# Nanobody mutants against a bacterial HD/PDEase domain-containing protein

Target sequence: MSELTKLAKALDFCVQAHRGQFRDGEAAVPYACHPVEVMLTLRHQAGVTDEEHLCAALLHDTVEDTEVTLLDIRKEFGERVAEIVGEVTRDEPERPEGMDKHEHWMMKTGLFLEEIRGMSWEARMIKLSDRLSNIRESEMTRSGYKLERYRMQTVWILQEIPGETHPGLWDAIAAVIGQDAASVALAPRYPES

Starting nanobody, numbered sequentially like the target: QVQLVESGGGLVQAGGSLRLSCAASGFTSRIKMSAWYRQAPGKEREWVAAITSELGIARYADSVKGRFTISRDNAKNTVYLQMNSLKPEDTAVYYCNVYAKARGGGSENYWGQGTQVTVSA

Folding the sequences together gives this model.
């Protein structure tokens, strides 16, 4: 018999999966603070009460950043949680020998934008919450070219995820980078071909 | 099963052109990206060009920018490399690479057998 709710199980799983990982710029802050922040944003800022959606938010980096597999997620949390986690897990090819770092970053960004086009509403909500957390951190911890690239990628994401997905989260992300719906619409789009 | 078949290689004089094709078959999963690599005698294999499947985002190694064009036909699962203004240093075996979802999750790289391109002075 389970003594924990599905959400409480997901929190424990998240903390164990990210054990020994830390956020950039603060060696003492456990990485698991990030997926907890993403889940809380979804719950309290976006008003999501769907337990499986919130579980997926807690677990959204486990497959991407740890040894956890989608099969592990499916076994512990069921098919729907595994499907949402699968949608939000970026599939990033390693940089081939001889490929310029900038070209690799552009290619990965293109794949990411293509993945966003295929995402469900649940996956897009997690991506907006995740980007809000990461863009706030990046504004405080990054500078120069790395920050400008991250801001530009954020604009491209806002061009791919309609504001109607969740206007509150969408507007919040735009505001962090000094943008709004009008300026995002006019900004250069991700260069194709 | 999964098969990548390159064609279009051959011998050409410097300044000439060739068009390579790579036909992909047997894939049951979505192809995410296709690429061309090359390996000259005695050298490590190097990346030449890559293209994404949905948006057609193309990227090139510096050594081939402006001379080579990668393209794809999604209906035929075929990727092309148009090589113009060929130089002797482009002489290599050219390999097709496909990045696609594997059955067990995640993605894997798949490779063709290669096609020889020889550019004479």

Every structure and outcome here is a computer prediction of the interface, not a laboratory measurement.

## L55N

What does L55N do in the binder's CDR2? The predicted effect is negative. L55 lies against target E114 and R117, with a backbone hydrogen bond to E114, whereas the mutant cannot be placed reliably. Asparagine may offer too little nonpolar surface to cover those side chains.

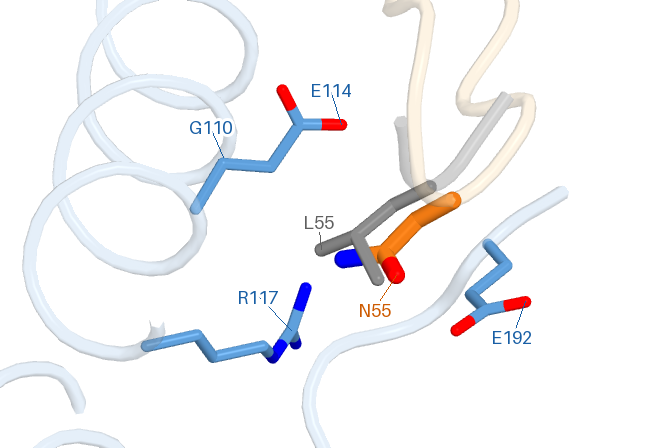
L55N with target G110, E114, R117 and E192, showing the old side chain in gray, the new one in orange and target residues in blue. These views use one predicted model apiece and draw its polar contacts as dashes; a bond that most other predictions lack is treated as absent in the text.

## S53T

How does S53T, also in CDR2, fare? It is predicted to make no real difference. Serine and threonine both only graze target E114, so the extra methyl group seems to have little to do. The starting design remains the running best.

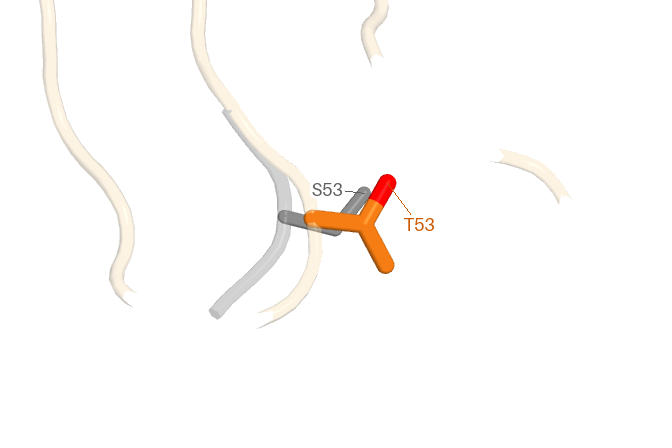
S53T, with no target residue near enough to draw.

## E54L

What follows from E54L in the same loop? The mutation is predicted to be damaging. Binder E54 rests against target E114 and hydrogen-bonds to it through the backbone. Leucine removes a pairing of like charges, yet leaves the binding position uncertain. These charged surroundings may suit a hydrophobic residue poorly.

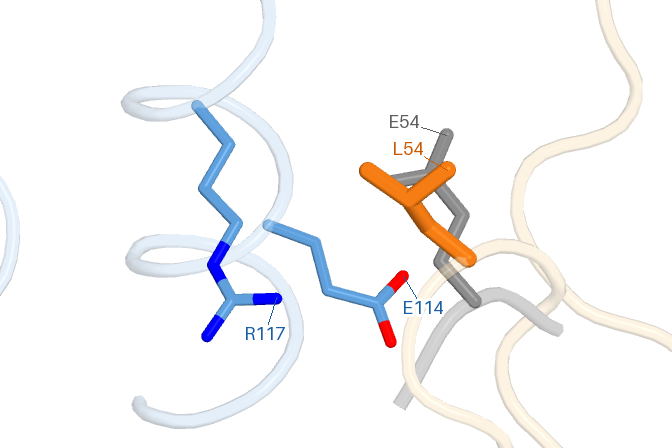
E54L beside target E114 and R117.

## I57F

What happens with I57F, further along CDR2? The predicted effect is strongly positive, and the mutant becomes the running best. Isoleucine touches target G110, Y190 and E192, while phenylalanine touches G110, Y190 and P191. Tyrosine and proline rings are plausible partners for a larger hydrophobic side chain. Elsewhere, binder Y99 trades its packing against target D91 for a hydrogen bond to the E92 backbone.

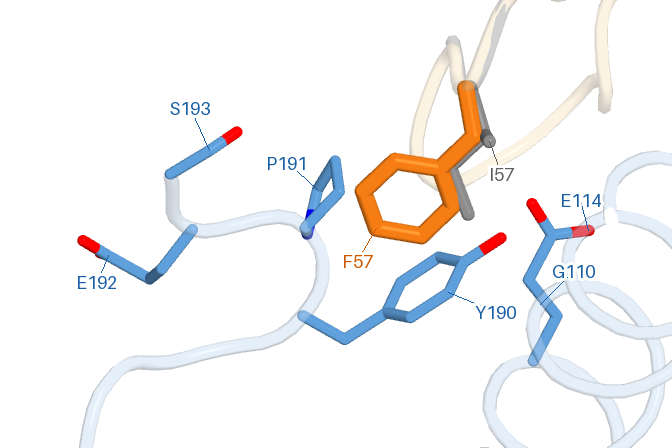
I57F among target G110, E114, Y190, P191, E192 and S193.

## Y99E

How does the design respond to Y99E in CDR3? The mutation is predicted to be severely damaging. Tyrosine lies against target P93 and hydrogen-bonds to D91 and the E92 backbone, but no dependable complex emerges with glutamate. Losing the ring and bringing negative charge to an acidic loop could both contribute.

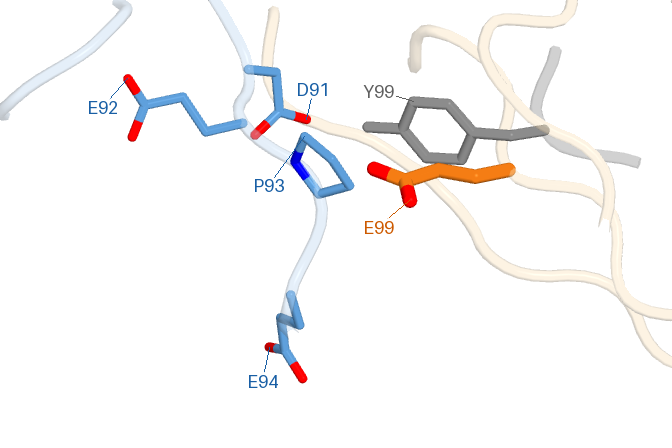
Y99E by target D91, E92, P93 and E94.

## L55Q

What does L55Q bring to CDR2? Its predicted effect is negative. Glutamine retains leucine's contacts with target E114 and R117. Binder R59 gains hydrogen bonds to target Y190 and the P191 backbone but leaves M107, and binder D62 comes near the like-charged target D100. These mixed shifts give no clear explanation, though glutamine, like asparagine, may be too polar here.

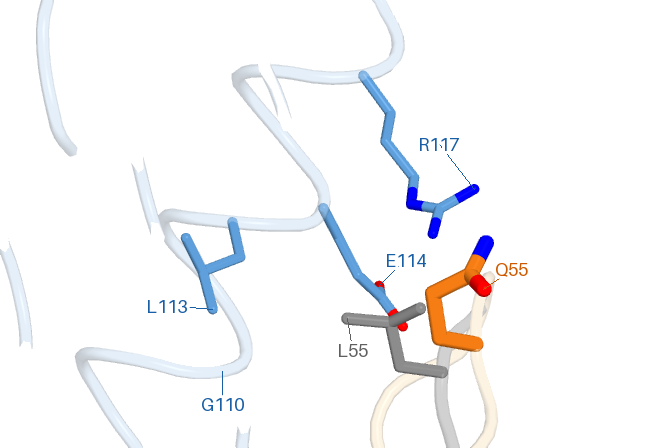
L55Q near target G110, L113, E114 and R117.

## L55F

And L55F at the same position? This mutation is predicted to be advantageous and joins I57F in the running best. Phenylalanine keeps leucine's contacts with target E114 and R117, extends to G110, L113, Y190 and E192, and adds a hydrogen bond between its backbone and that of S193. Broader nonpolar coverage probably outweighs the lost contact between binder Y37 and target P96.

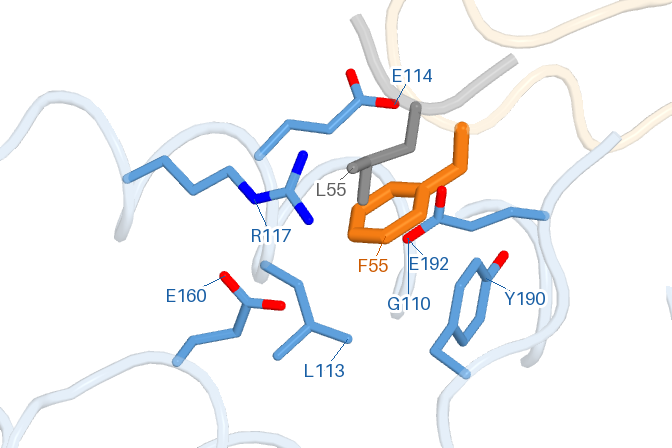
L55F with target G110, L113, E114, R117, E160, Y190 and E192.

## S53L

Where does S53L in CDR2 lead? The predicted effect is negative. Leucine, like serine, hardly meets target E114. Elsewhere, binder R30 loses a salt bridge to E114 and binder S107 a backbone hydrogen bond to target D91, although binder K101 gains a hydrogen bond to the target's T89 backbone. The added bulk may act indirectly, by disturbing the binder's loops.

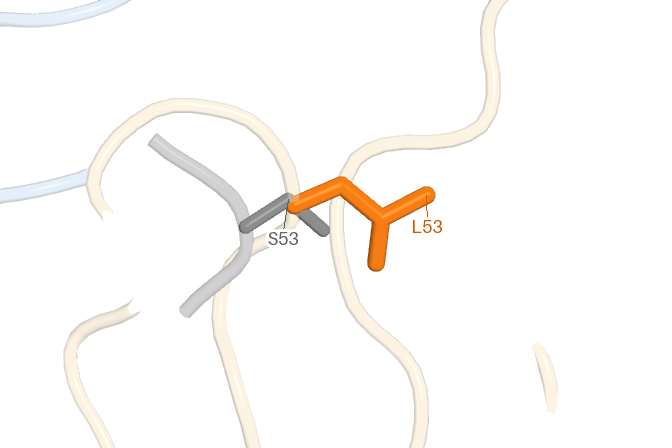
S53L, with no target residue close enough to be shown.

## K32R+G106K

What comes of K32R in CDR1 together with G106K in CDR3? The pair is predicted to be advantageous, and both mutations enter the running best. Arginine preserves lysine's salt bridges to target D91 and E115 and adds a hydrogen bond to the D91 backbone. Position 106 only skims D91, before and after. Arginine's branched tip and lysine's added positive charge could each suit this acidic surface, so neither can be credited alone.

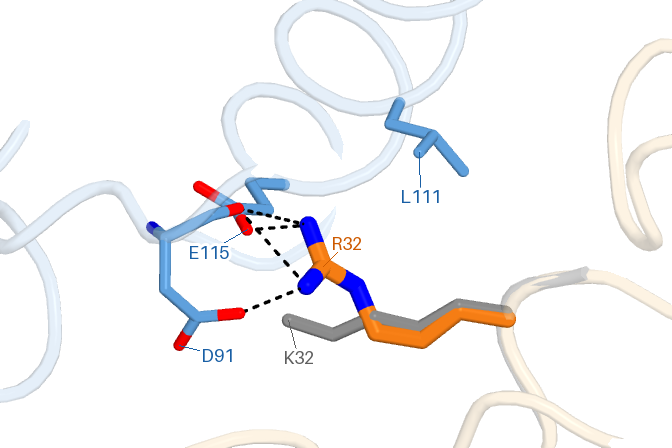
K32R with target D91, L111 and E115.

## E54R

What is the effect of E54R in CDR2? It is predicted to be damaging. In the running best, binder E54 forms a salt bridge with target R117. Arginine keeps the contacts with target E114 and adds a hydrogen bond to its backbone, but gives up that bridge. Since leucine also fares worse, an acid beside R117 appears useful despite the nearby E114.

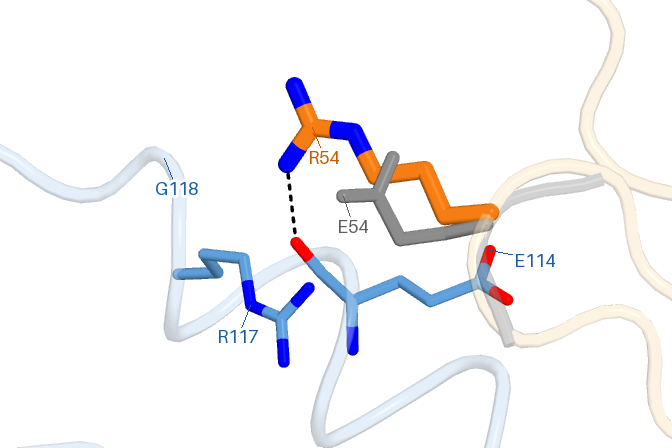
E54R near target E114, R117 and G118.

## Y99E+S107D

How does Y99E+S107D, both in CDR3, turn out? The predicted effect is strongly negative. Binder Y99 and S107 both hydrogen-bond to target D91, and Y99 also lies along E92 and P93. With acids in their place, the binder has no trustworthy placement. Repulsion is plausible, but Y99E is already very damaging alone, so the share of S107D is unknown.

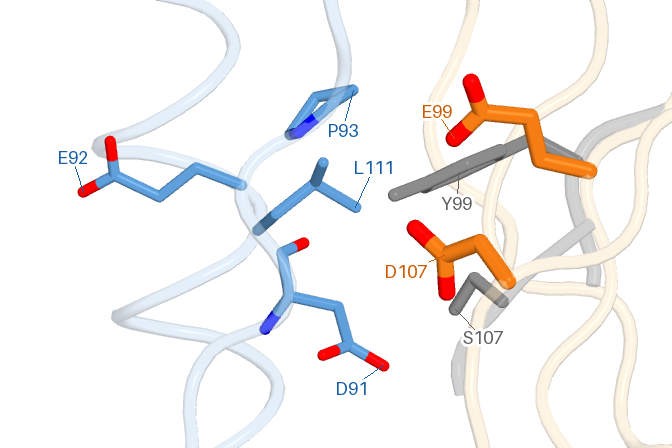
Y99E+S107D with target D91, E92, P93 and L111.

## F55K+Y99K

What about F55K in CDR2 combined with Y99K in CDR3? Together they are predicted to be highly damaging. F55 covers target G110, L113, E114, R117 and Y190, while Y99 engages D91 through P93. The mutant finds no convincing arrangement on the target. Positive charge near acidic residues apparently cannot replace both rings, though the effects of the mutations cannot be separated.

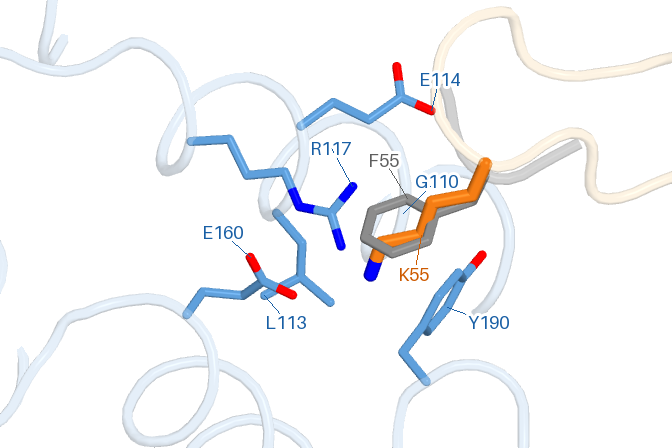
F55K, laid onto the earlier design's pose, with target G110, L113, E114, R117, E160 and Y190.

## Y99F

How does Y99F play out in CDR3? It is predicted to be tolerated, with no clear gain, so the running best keeps tyrosine. Phenylalanine lacks the hydrogen bonds to target D91 and the E92 backbone, but stays against E92 and P93 and also reaches L111. Set beside Y99E, this suggests that the ring matters more than its hydroxyl.

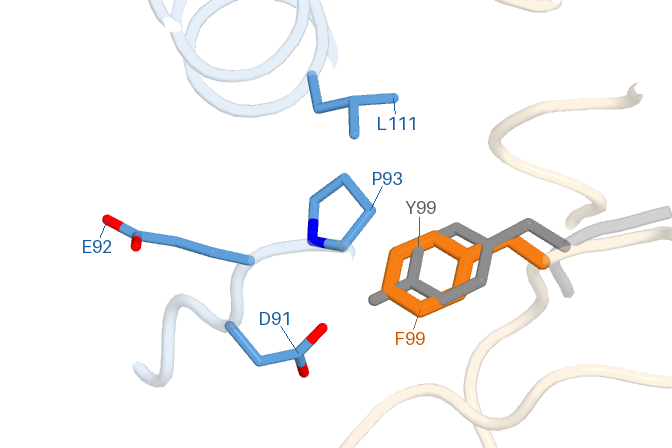
Y99F beside target D91, E92, P93 and L111.

## R59Y

What does R59Y do at the end of CDR2? The predicted effect is positive, and the mutation is carried forward. Arginine forms a salt bridge with target E103, whereas tyrosine settles against M99 and M107 and hydrogen-bonds to Y190. A ring between methionines with a paired hydroxyl may be worth more than that bridge.

Other contacts shift too. Binder R32 leans on target E115, and binder K101 and K106 hydrogen-bond to the target backbone at T89 and E64, respectively. Binder W47 loses touch with target G98, as do binder A50 and T52 with M107.

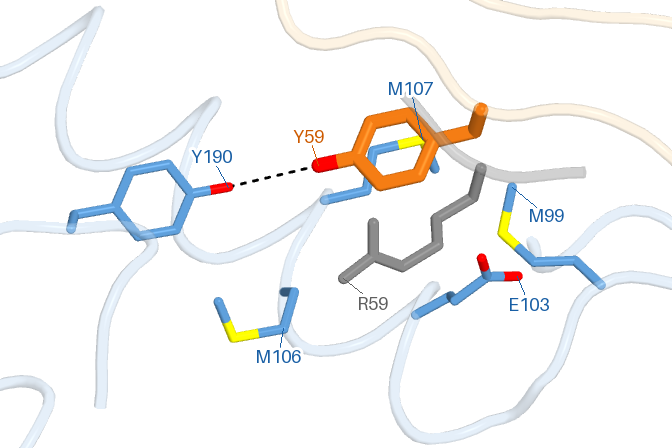
R59Y among target M99, E103, M106, M107 and Y190.

## F57M

What changes with F57M in CDR2? The predicted effect is neutral, and phenylalanine stays. Both side chains rest on target Y190 and P191, which suggests that hydrophobic reach matters more here than aromaticity. Binder R32 takes over from M33 against target L111, and binder Y59 gains a hydrogen bond to the target's M107 backbone while binder T52 loses one to E114.

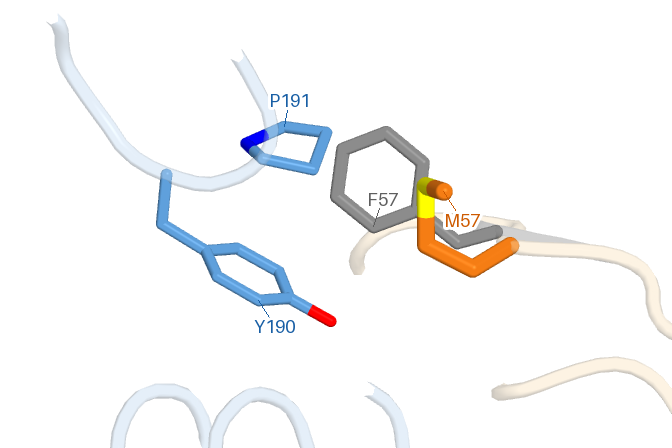
F57M next to target Y190 and P191.

## S53P

How does S53P affect the design through CDR2? It is predicted to be severely damaging. Proline, like serine, makes only marginal contact with target E114. Binder R32 loses its packing against target E115, and binder K106 moves its hydrogen bond from the target backbone at E64 to T66. These small changes hardly explain so large a drop; proline may constrain the loop that presents binder residues 52 to 57.

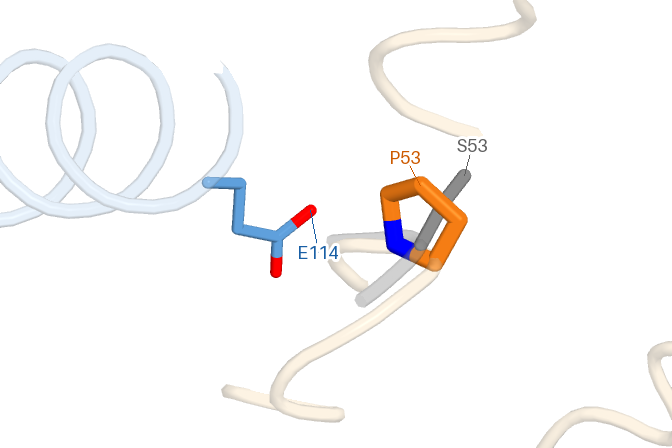
S53P with target E114.

## K32R+L55F+I57F+R59Y+G106K

Which design is best overall? The one with these five mutations is predicted to be far better than the start, and its interface is modelled with confidence.

Its sequence: QVQLVESGGGLVQAGGSLRLSCAASGFTSRIRMSAWYRQAPGKEREWVAAITSEFGFAYYADSVKGRFTISRDNAKNTVYLQMNSLKPEDTAVYYCNVYAKARGGKSENYWGQGTQVTVSA

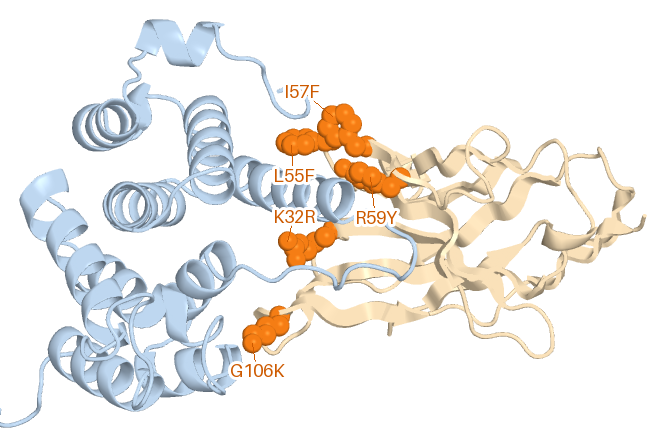
The whole final complex, with the target pale blue, the binder pale orange and side chains that differ from the start as orange spheres.

## What does this target want from a binder?

The predictions favor large hydrophobic side chains in CDR2: phenylalanine at 55 over target L113, E114, R117 and Y190, phenylalanine or methionine at 57 against Y190 and P191, and tyrosine at 59 by M99 and M107. Binder M33 and W47 add nonpolar contacts, though neither is mutated here.

Around the target's acidic D91 loop, they favor an aromatic ring at binder position 99, either tyrosine or phenylalanine. They also favor R32 and K106 as a pair: in the final model, R32 bridges target D91 and E115, and K106 reaches V63 and E64. Position 54 is best left as glutamate, and 53 as serine or threonine.

The predictions argue against polar amides at 55, glutamate at 99, lysines at 55 and 99 together, leucine or arginine at 54, and leucine or especially proline at 53.